The target was an HD domain-containing protein, or possibly a single domain of it, named for the histidine and aspartate with which this family typically binds metal.

Target sequence: MNKHAEVRERIMAAKLTEYLGVIMPWLDDIGYFTAPSSHRYHGAYYGGNCEHSLAVCDKLVWLTKRLDLKWTLPRSPYIVGLFHDLCKCDAYVKTEEGFDYNPDMLITGHGEKSVMLLSNVLTLTEEEILCIRYHMGAYEQSDWHEFDLAIKKYPNVLFTHTADMLASKLEV

The site was largely helical and drew on two stretches of the target, Lys59 to Leu69 and Trp144 to Val172, where hydrophobic side chains lay among charged ones. The starting design was a 63-residue minibinder that faced it with a helix, strands and a connecting loop.

Starting sequence: MPPDFKVVEEKIVEDVESALEFFIKILKELKKGRKYDPAELFQWVEVLEDGKILVKFLKKIKK

The predicted pose of the binder on its target:
């Protein structure tokens, strides 16, 4: 099954079917379906970022069921999982040896860039924004106080990181 | 290992299913707030050379 159909299915599961006509072309335009997730390692191939995002989405939905997680909106685990890593869509260019960082990239960053990009097509809740912003977890945070406050207010910030880590490290 | 953290839960398991169930066990306790504070507990997982899986939960060392 191609990745377009898989992403479309999860957007429909999120009850956002009426947005498919806007979201799907936009994902094509930003390179969502072709971008790698890294330049050398896990996901260093065309479509690796989309593959990883689908795995994170599924793991977050799985955690939601197994832990009985409560979200501000029922769509949120799908939106957060699918789109937490949009920053990677223009981060890399193909070279003869694999992928390298894109020298023409105008907006840099990780979670904040992904939030900015996603805000072009959806109005996000505070929970969704913080889950995407902090998906990389504690080891890469420069401001532990703000991270701590985010987790205390929205525990799903922590579980979003769990889903990302499990999908990445355990390849499931 | 980050120098400002200590290991508070650690287990080596044989496969992915066992790792996920251990995560669920600890995360349920964390969600309840009885044994762990969500803001203080960090997560680490790693596939070892022999194919086993190391699961760690870490707590930031306060000064």
């Amino acid at each position: 099954m191609n990745k377009h159909a898989e992403v479309r299915e999860r957007i429909m599961a999120a009850k956002l079917t009426e947005y498919l006509g806007v979201i799907m072309p936009w994902l094509d335009d930003i390179g969502y379906f072709t971008a790698p997730s890294s330049h050398r390692y896990h996901g260093a191939y065309y479509g690796g970022n989309c593959e990883h995002s689908l795995a994170v989405c599924d793991k977050l939905v799985w955690l939601t069921k197994r832990l009985d997680l409560k979200w501000t909106l029922p769509r949120s685990p799908y939106i957060v999982g699918l789109f937490h890593d949009l920053c990677k869509c223009d981060a890399y260019v193909k070279t003869e040896e694999g992928f390298d960082y894109n020298p023409d990239m105008l907006i840099t960053g990780h979670g904040e860039k992904s939030v900015m990009l996603l805000s072009n097509v959806l109005t996000l809740t505070e929970e969704e924004i913080l889950c995407i912003r902090y998906h990389m977890g504690a080891y890469e945070q420069s401001d532990w106080h703000e991270f701590d406050l985010a987790i205390k207010k929205y525990p799903n910030v922590l579980f979003t990181h769990t889903a990302d880590m499990l999908a990445s490290k355990l390849e499931v | 290992m980050p120098p400002d953290f200590k290991v508070v839960e650690e287990k080596i398991v044989e496969d992915v299913e066992s790792a996920l169930e251990f995560f669920i066990k600890i995360l349920k306790e964390l969600k309840k707030g009885r044994k762990y504070d969500p803001a203080e507990l960090f997560q680490w997982v790693e596939v070892l050379e022999d194919g086993k899986i190391l699961v760690k939960f870490l707590k930031k060392i306060k000064k």

All structures and binding outcomes here were computed, and none was tested by experiment. Each mutant was made from, and compared with, the best design so far, called the incumbent. Substitutions were always in the binder, and the partners named for them belonged to the target.

The first mutant combined Leu20 to Ser with Lys60 to Phe. Leu20, in the helix, had rested against the target's Trp62 and Leu166, while Lys60, in the third strand, only grazed Trp144. Predicted binding was greatly reduced, and the mutant could not be placed reliably on the target. A small polar serine would cover that hydrophobic patch poorly, although the two effects could not be separated.

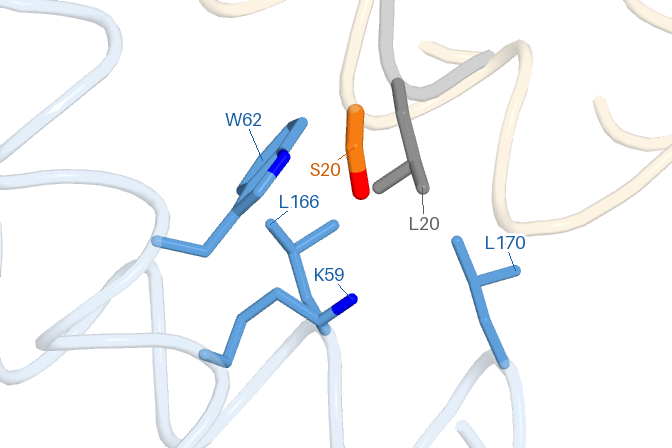
Leu20 to Ser, overlaid on the earlier design's pose, with the old side chain gray, the new one orange and the target's Lys59, Trp62, Leu166 and Leu170 blue. Dashes in these pictures mark polar contacts in a single prediction; a bond that most other predictions lack is treated as absent in the text.

Pro2 to Ile and Pro38 to Lys came next, both in loops. Pro2 had no lasting partner, and Pro38 just reached Ile151 and Leu158. The mutant was superior by the score and became the incumbent. Ile2 stayed clear of the target, whereas Lys38 lay against Pro155, and the binder's Lys31 lost a hydrogen bond to the backbone of Asp68. The longer reach of lysine may have helped, but it was not tested alone.

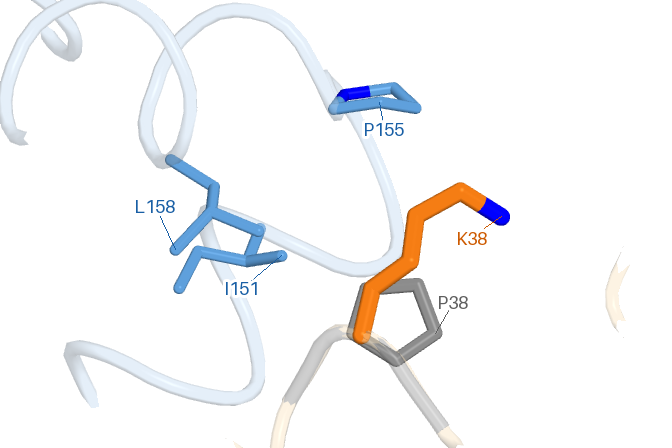
Pro38 to Lys, with the target's Ile151, Pro155 and Leu158.

The same loop position, now touching Pro155, was then changed from Lys38 to Leu. Predicted binding was improved, and the leucine was carried forward. It kept Pro155 and added Leu158 and Phe159, probably because a compact, uncharged side chain suited this nonpolar patch. In the binder's helix, Lys28 came against Leu67 as Lys31 lost its hydrogen bond to that residue's backbone.

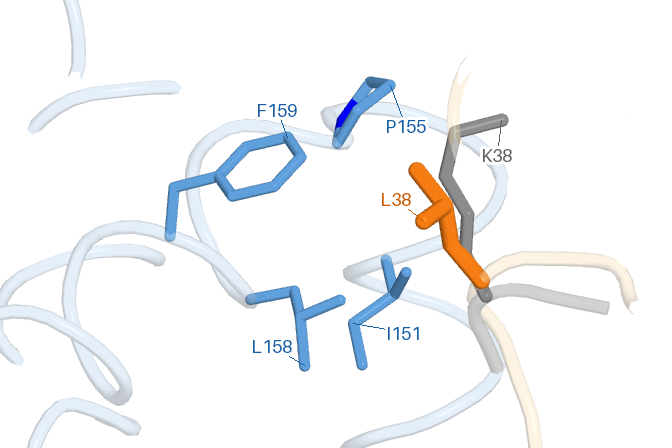
Lys38 to Leu, with the target's Ile151, Pro155, Leu158 and Phe159.

Val45 to Ala altered a second-strand residue that had nestled among Met165, Lys169 and Leu170. This was a far poorer predicted binder, with no dependable placement. Removing the two methyl groups presumably left a gap in the hydrophobic interface, and may also have weakened the strand, since valine favors that conformation.

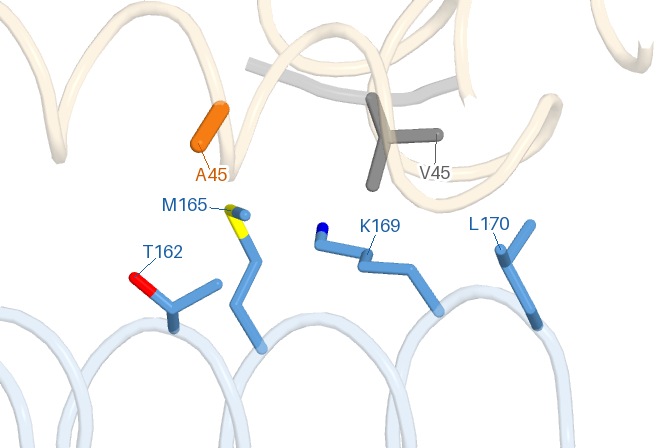
Val45 to Ala, overlaid on the earlier design's pose, with the target's Thr162, Met165, Lys169 and Leu170.

Another mutant carried Pro3 to Val, Glu21 to Tyr and Phe42 to Leu. In the incumbent, Pro3 and Phe42 both touched Trp144, and Glu21, in the helix, formed a salt bridge with Arg66. The combination was predicted to diminish binding sharply, and no credible complex emerged. Loss of the charge pair, or of the rings against Trp144, could have been responsible.

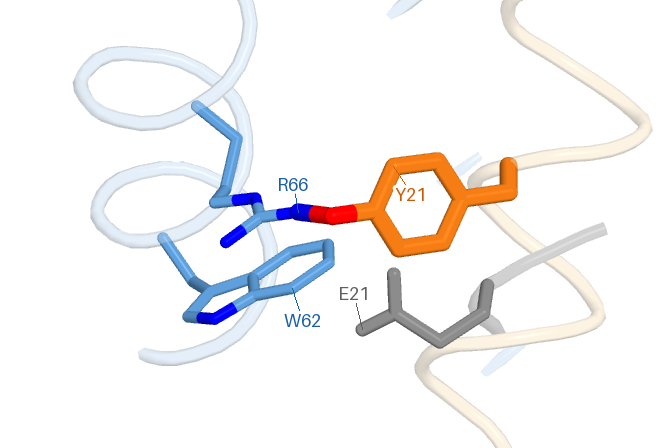
Glu21 to Tyr, with the target's Trp62 and Arg66.

Ile2 to His was paired with Phe23 to Ile. Ile2 had no regular partner, but Phe23 extended from the helix onto Thr162, Met165 and Leu166. The pair was far inferior by the score, and its position on the target was uncertain. The shorter, β-branched isoleucine seemed the likelier cause, as it could hardly span the same surface as the ring.

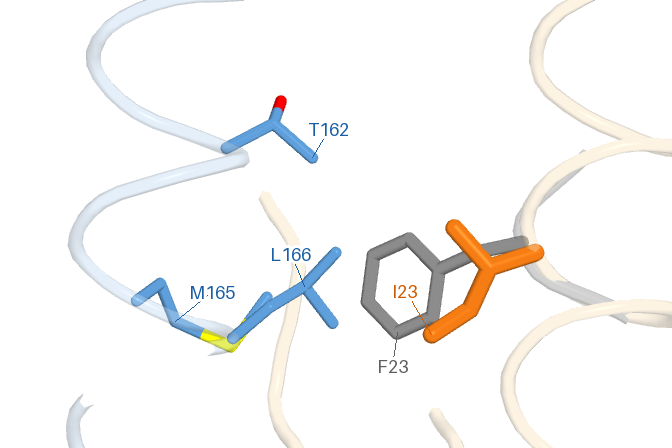
Phe23 to Ile, with the target's Thr162, Met165 and Leu166.

Val16 to Phe enlarged a helix residue that had sat against Leu170. Predicted binding fell steeply, and again no trustworthy pose was found. There may have been too little room for an aromatic ring, though no contacts were available to confirm this.

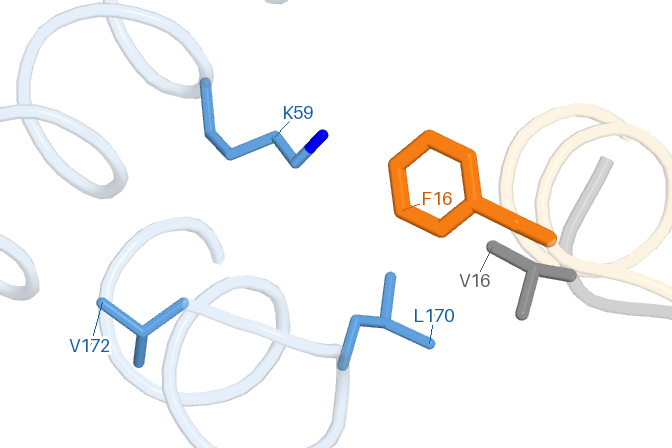
Val16 to Phe, with the target's Lys59, Leu170 and Val172.

Met1 to Leu, Glu21 to His and Ile24 to Leu were then made together. Met1 had brushed Gln141, Glu21 had paired with Arg66, and Ile24, in the helix, had lain against Trp62, Arg66 and Leu67. The result was a much poorer predicted binder. Leu24 retained those partners, while Leu1 and His21 held none. A largely neutral histidine could not replace the salt bridge, a plausible explanation that also fitted the earlier mutant with tyrosine there.

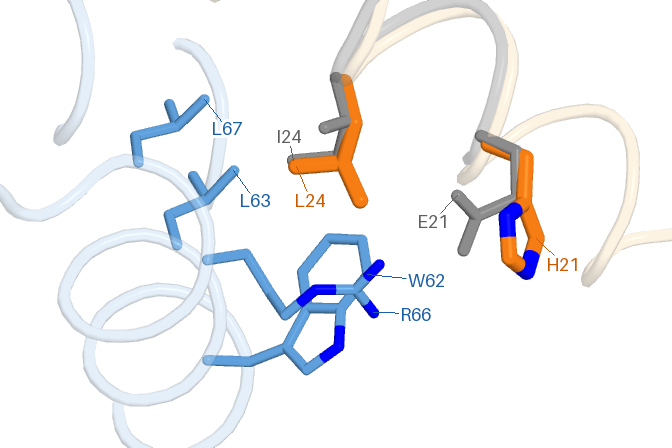
Ile24 to Leu and Glu21 to His, with the target's Trp62, Leu63, Arg66 and Leu67.

The next mutant comprised Phe5 to Trp, Lys31 to Trp and Lys60 to Arg. Phe5, in the first strand, had touched Trp144; Lys31, in the helix, had touched Leu69; and Lys60 now lacked a consistent partner. Together they were predicted to boost binding, and all were retained in the new incumbent. Trp5 stayed on Trp144, Trp31 bridged Leu69 and Phe159, and Arg60 lay against Trp144 while forming a salt bridge with Asp148. The binder's Lys28 and Lys32 gained hydrogen bonds to the backbones of Arg66 and Leu67, respectively. Its Glu40 lost a backbone hydrogen bond to Asp148, but also an unfavorable closeness to that like charge. Broader hydrophobic cover and better charge matching probably contributed, though no single substitution could be credited.

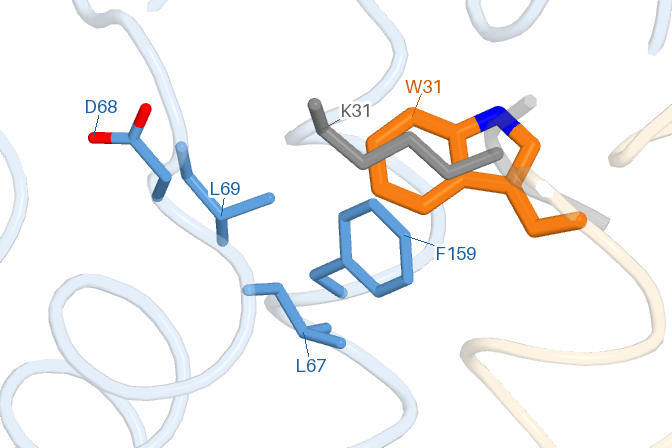
Lys31 to Trp, with the target's Leu67, Asp68, Leu69 and Phe159.

Ile24 to Val was combined with Gln43 to Pro. Ile24 had contacted Trp62, Arg66 and Leu67, and Gln43, in the second strand, had hydrogen-bonded to Thr162. Predicted binding was severely reduced. Val24 fell short of Leu67, and Pro43 touched Leu158 instead of Thr162. Proline lacks both the side-chain amide and a backbone NH, so it may have disturbed the strand as well as removing the bond.

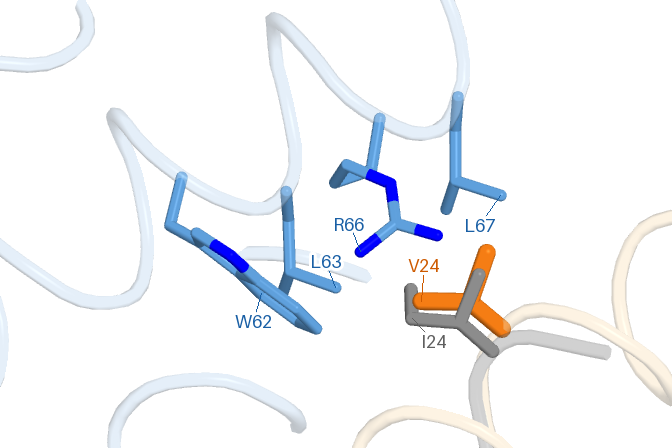
Ile24 to Val, with the target's Trp62, Leu63, Arg66 and Leu67.

Phe23 to Leu, made alone, replaced the ring that covered Thr162, Met165 and Leu166. The mutant was inferior by the score. Leu23 reached only Leu166, and the binder's Lys28 lost its backbone hydrogen bond to Arg66 and sat near that residue's positive charge. As with isoleucine, hydrophobicity apparently could not substitute for the ring's breadth.

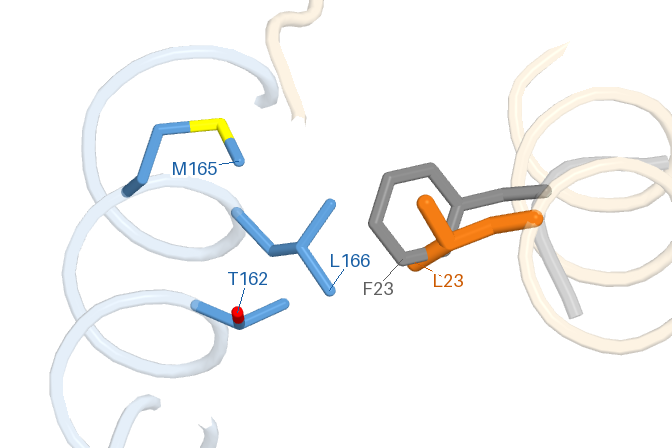
Phe23 to Leu, with the target's Thr162, Met165 and Leu166.

Leu41 to Ile changed a second-strand residue in marginal contact with Leu158. Predicted binding was essentially unchanged, and the incumbent stood. Ile41 made no persistent contact, suggesting that this position contributed little directly.

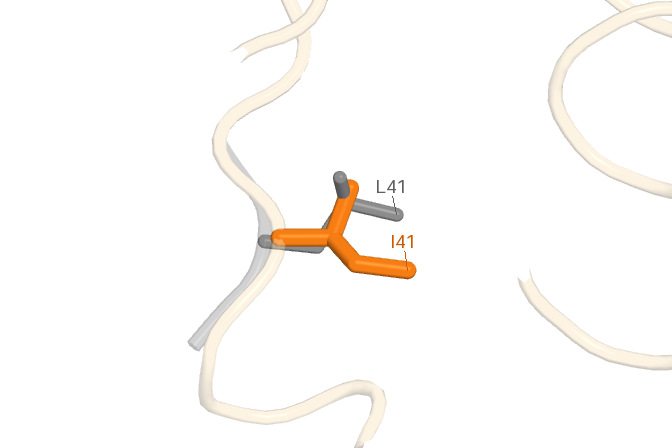
Leu41 to Ile, with no target residue near enough to be drawn.

A further mutant joined Val16 to Ile, Trp31 to Met and Gln43 to Pro. Val16 had met Leu170, Trp31 had spanned Leu69 and Phe159, and Gln43 had bonded to Thr162. It was a poorer predicted binder. Ile16 only skimmed Leu170, Met31 exchanged Leu69 for Leu67 while keeping Phe159, and Pro43 again lacked the hydrogen bond. The binder's Lys32 also lost its bond to Leu67. Any of these small losses could have mattered.

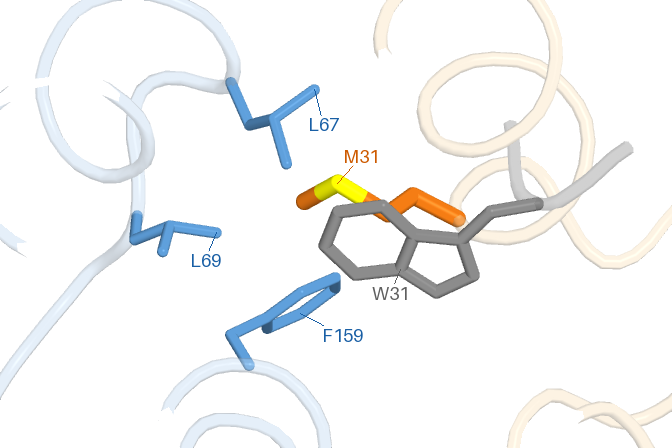
Trp31 to Met, with the target's Leu67, Leu69 and Phe159.

Ile24 to Val returned alongside Glu40 to Tyr. Ile24 had touched Trp62, Arg66 and Leu67, while Glu40, in the loop, no longer had a stable partner. These substitutions were predicted to diminish binding. Tyr40 reached Asp148, but Val24 once more missed Leu67, and the binder's Leu38 slipped off Pro155. The recurring gap suggested that valine was too short, although it was never tried by itself.

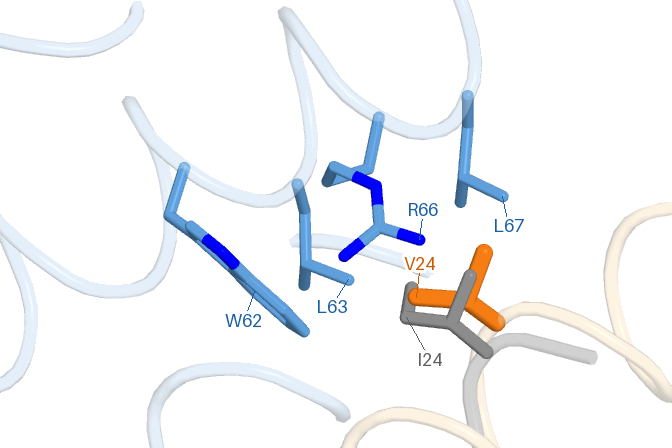
Ile24 to Val, with the target's Trp62, Leu63, Arg66 and Leu67.

Lys11 to Glu, Val16 to Ile and Phe23 to Leu were applied together. Lys11, in the first strand, had been clear of the target; Val16 had touched Leu170; and Phe23 had covered Thr162, Met165 and Leu166. By the score, this mutant was greatly inferior. Glu11 remained unengaged, Ile16 added Val172, and Leu23 again kept only Leu166. The contacts did not explain why the drop exceeded that of Leu23 alone.

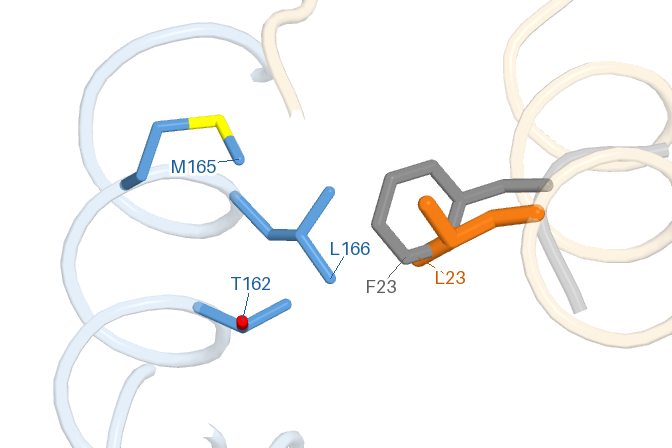
Phe23 to Leu, with the target's Thr162, Met165 and Leu166.

Leu27 to Met and Lys28 to Met, both in the helix, were accompanied by Asp37 to Glu in the loop. Leu27 had lain against Leu67 and Phe159, Lys28 had touched Leu67 and bonded to the Arg66 backbone, and Asp37 had formed a salt bridge with Lys152. Predicted binding was reduced. The methionines preserved the nonpolar contacts, but the hydrogen bond and salt bridge disappeared, and the binder's Phe23 shifted from Met165 and Leu166 toward Leu63. Glutamate kept the charge yet was perhaps too long to pair in the same way.

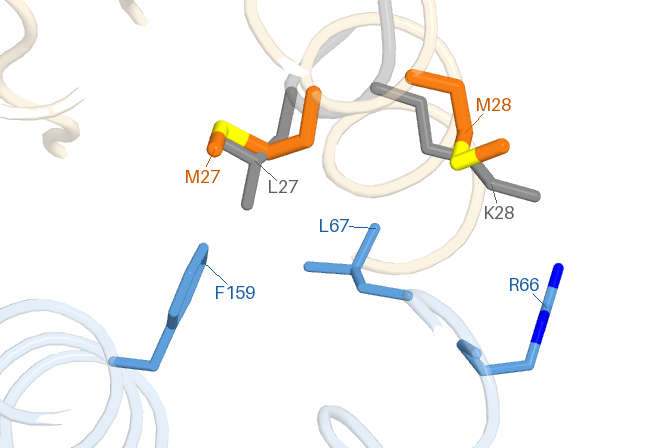
Leu27 to Met and Lys28 to Met, with the target's Arg66, Leu67 and Phe159.

Leu38 to Tyr replaced the loop residue seated among Pro155, Leu158 and Phe159. The mutant was a far poorer predicted binder. Tyr38 touched Ile151 and Leu158 but left Pro155 and Phe159, and the binder's Lys28 and Lys32 lost their hydrogen bonds to the target backbone. The rigid ring probably could not fit where lysine and leucine had, and displaced the binder.

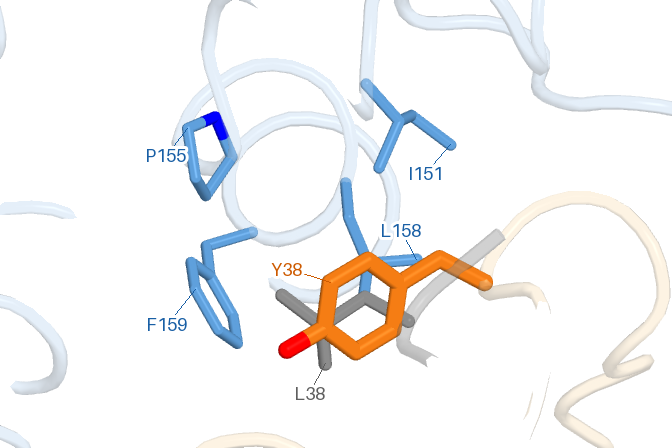
Leu38 to Tyr, with the target's Ile151, Pro155, Leu158 and Phe159.

The best design overall was therefore the one carrying Pro2 to Ile, Phe5 to Trp, Lys31 to Trp, Pro38 to Leu and Lys60 to Arg. It was a far better predicted binder than the starting design, and its interface was modelled with confidence.

Final sequence: MIPDWKVVEEKIVEDVESALEFFIKILKELWKGRKYDLAELFQWVEVLEDGKILVKFLKRIKK

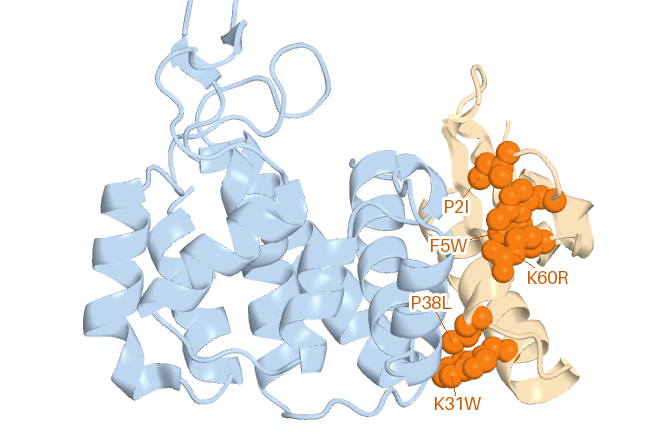
The final complex, with the target pale blue, the binder pale orange and the side chains that differ from the start as orange spheres.

Taken together, the predictions favored a closely sized hydrophobic face on the binder. Single substitutions gave the clearest evidence, supporting valine at 16 against the target's Leu170, phenylalanine at 23 across Thr162, Met165 and Leu166, leucine at 38 among Pro155, Leu158 and Phe159, and valine at 45 beside Met165, Lys169 and Leu170. Combined substitutions were consistent with a preference for Leu20 and Ile24 around the target's Trp62, and for tryptophans at 5 and 31 against Trp144 and Phe159, respectively.

Around this core, the favored design paired the binder's Glu21, Asp37 and Arg60 with the target's Arg66, Lys152 and Asp148, and made hydrogen bonds through its Lys28, Lys32 and Gln43, although none of these was tested in isolation. The predictions argued against smaller side chains at 23 and 45 and aromatic rings at 16 and 38. More tentatively, they disfavored shortening 20 or 24, removing the negative charge at 21, and placing proline in the strand at 43.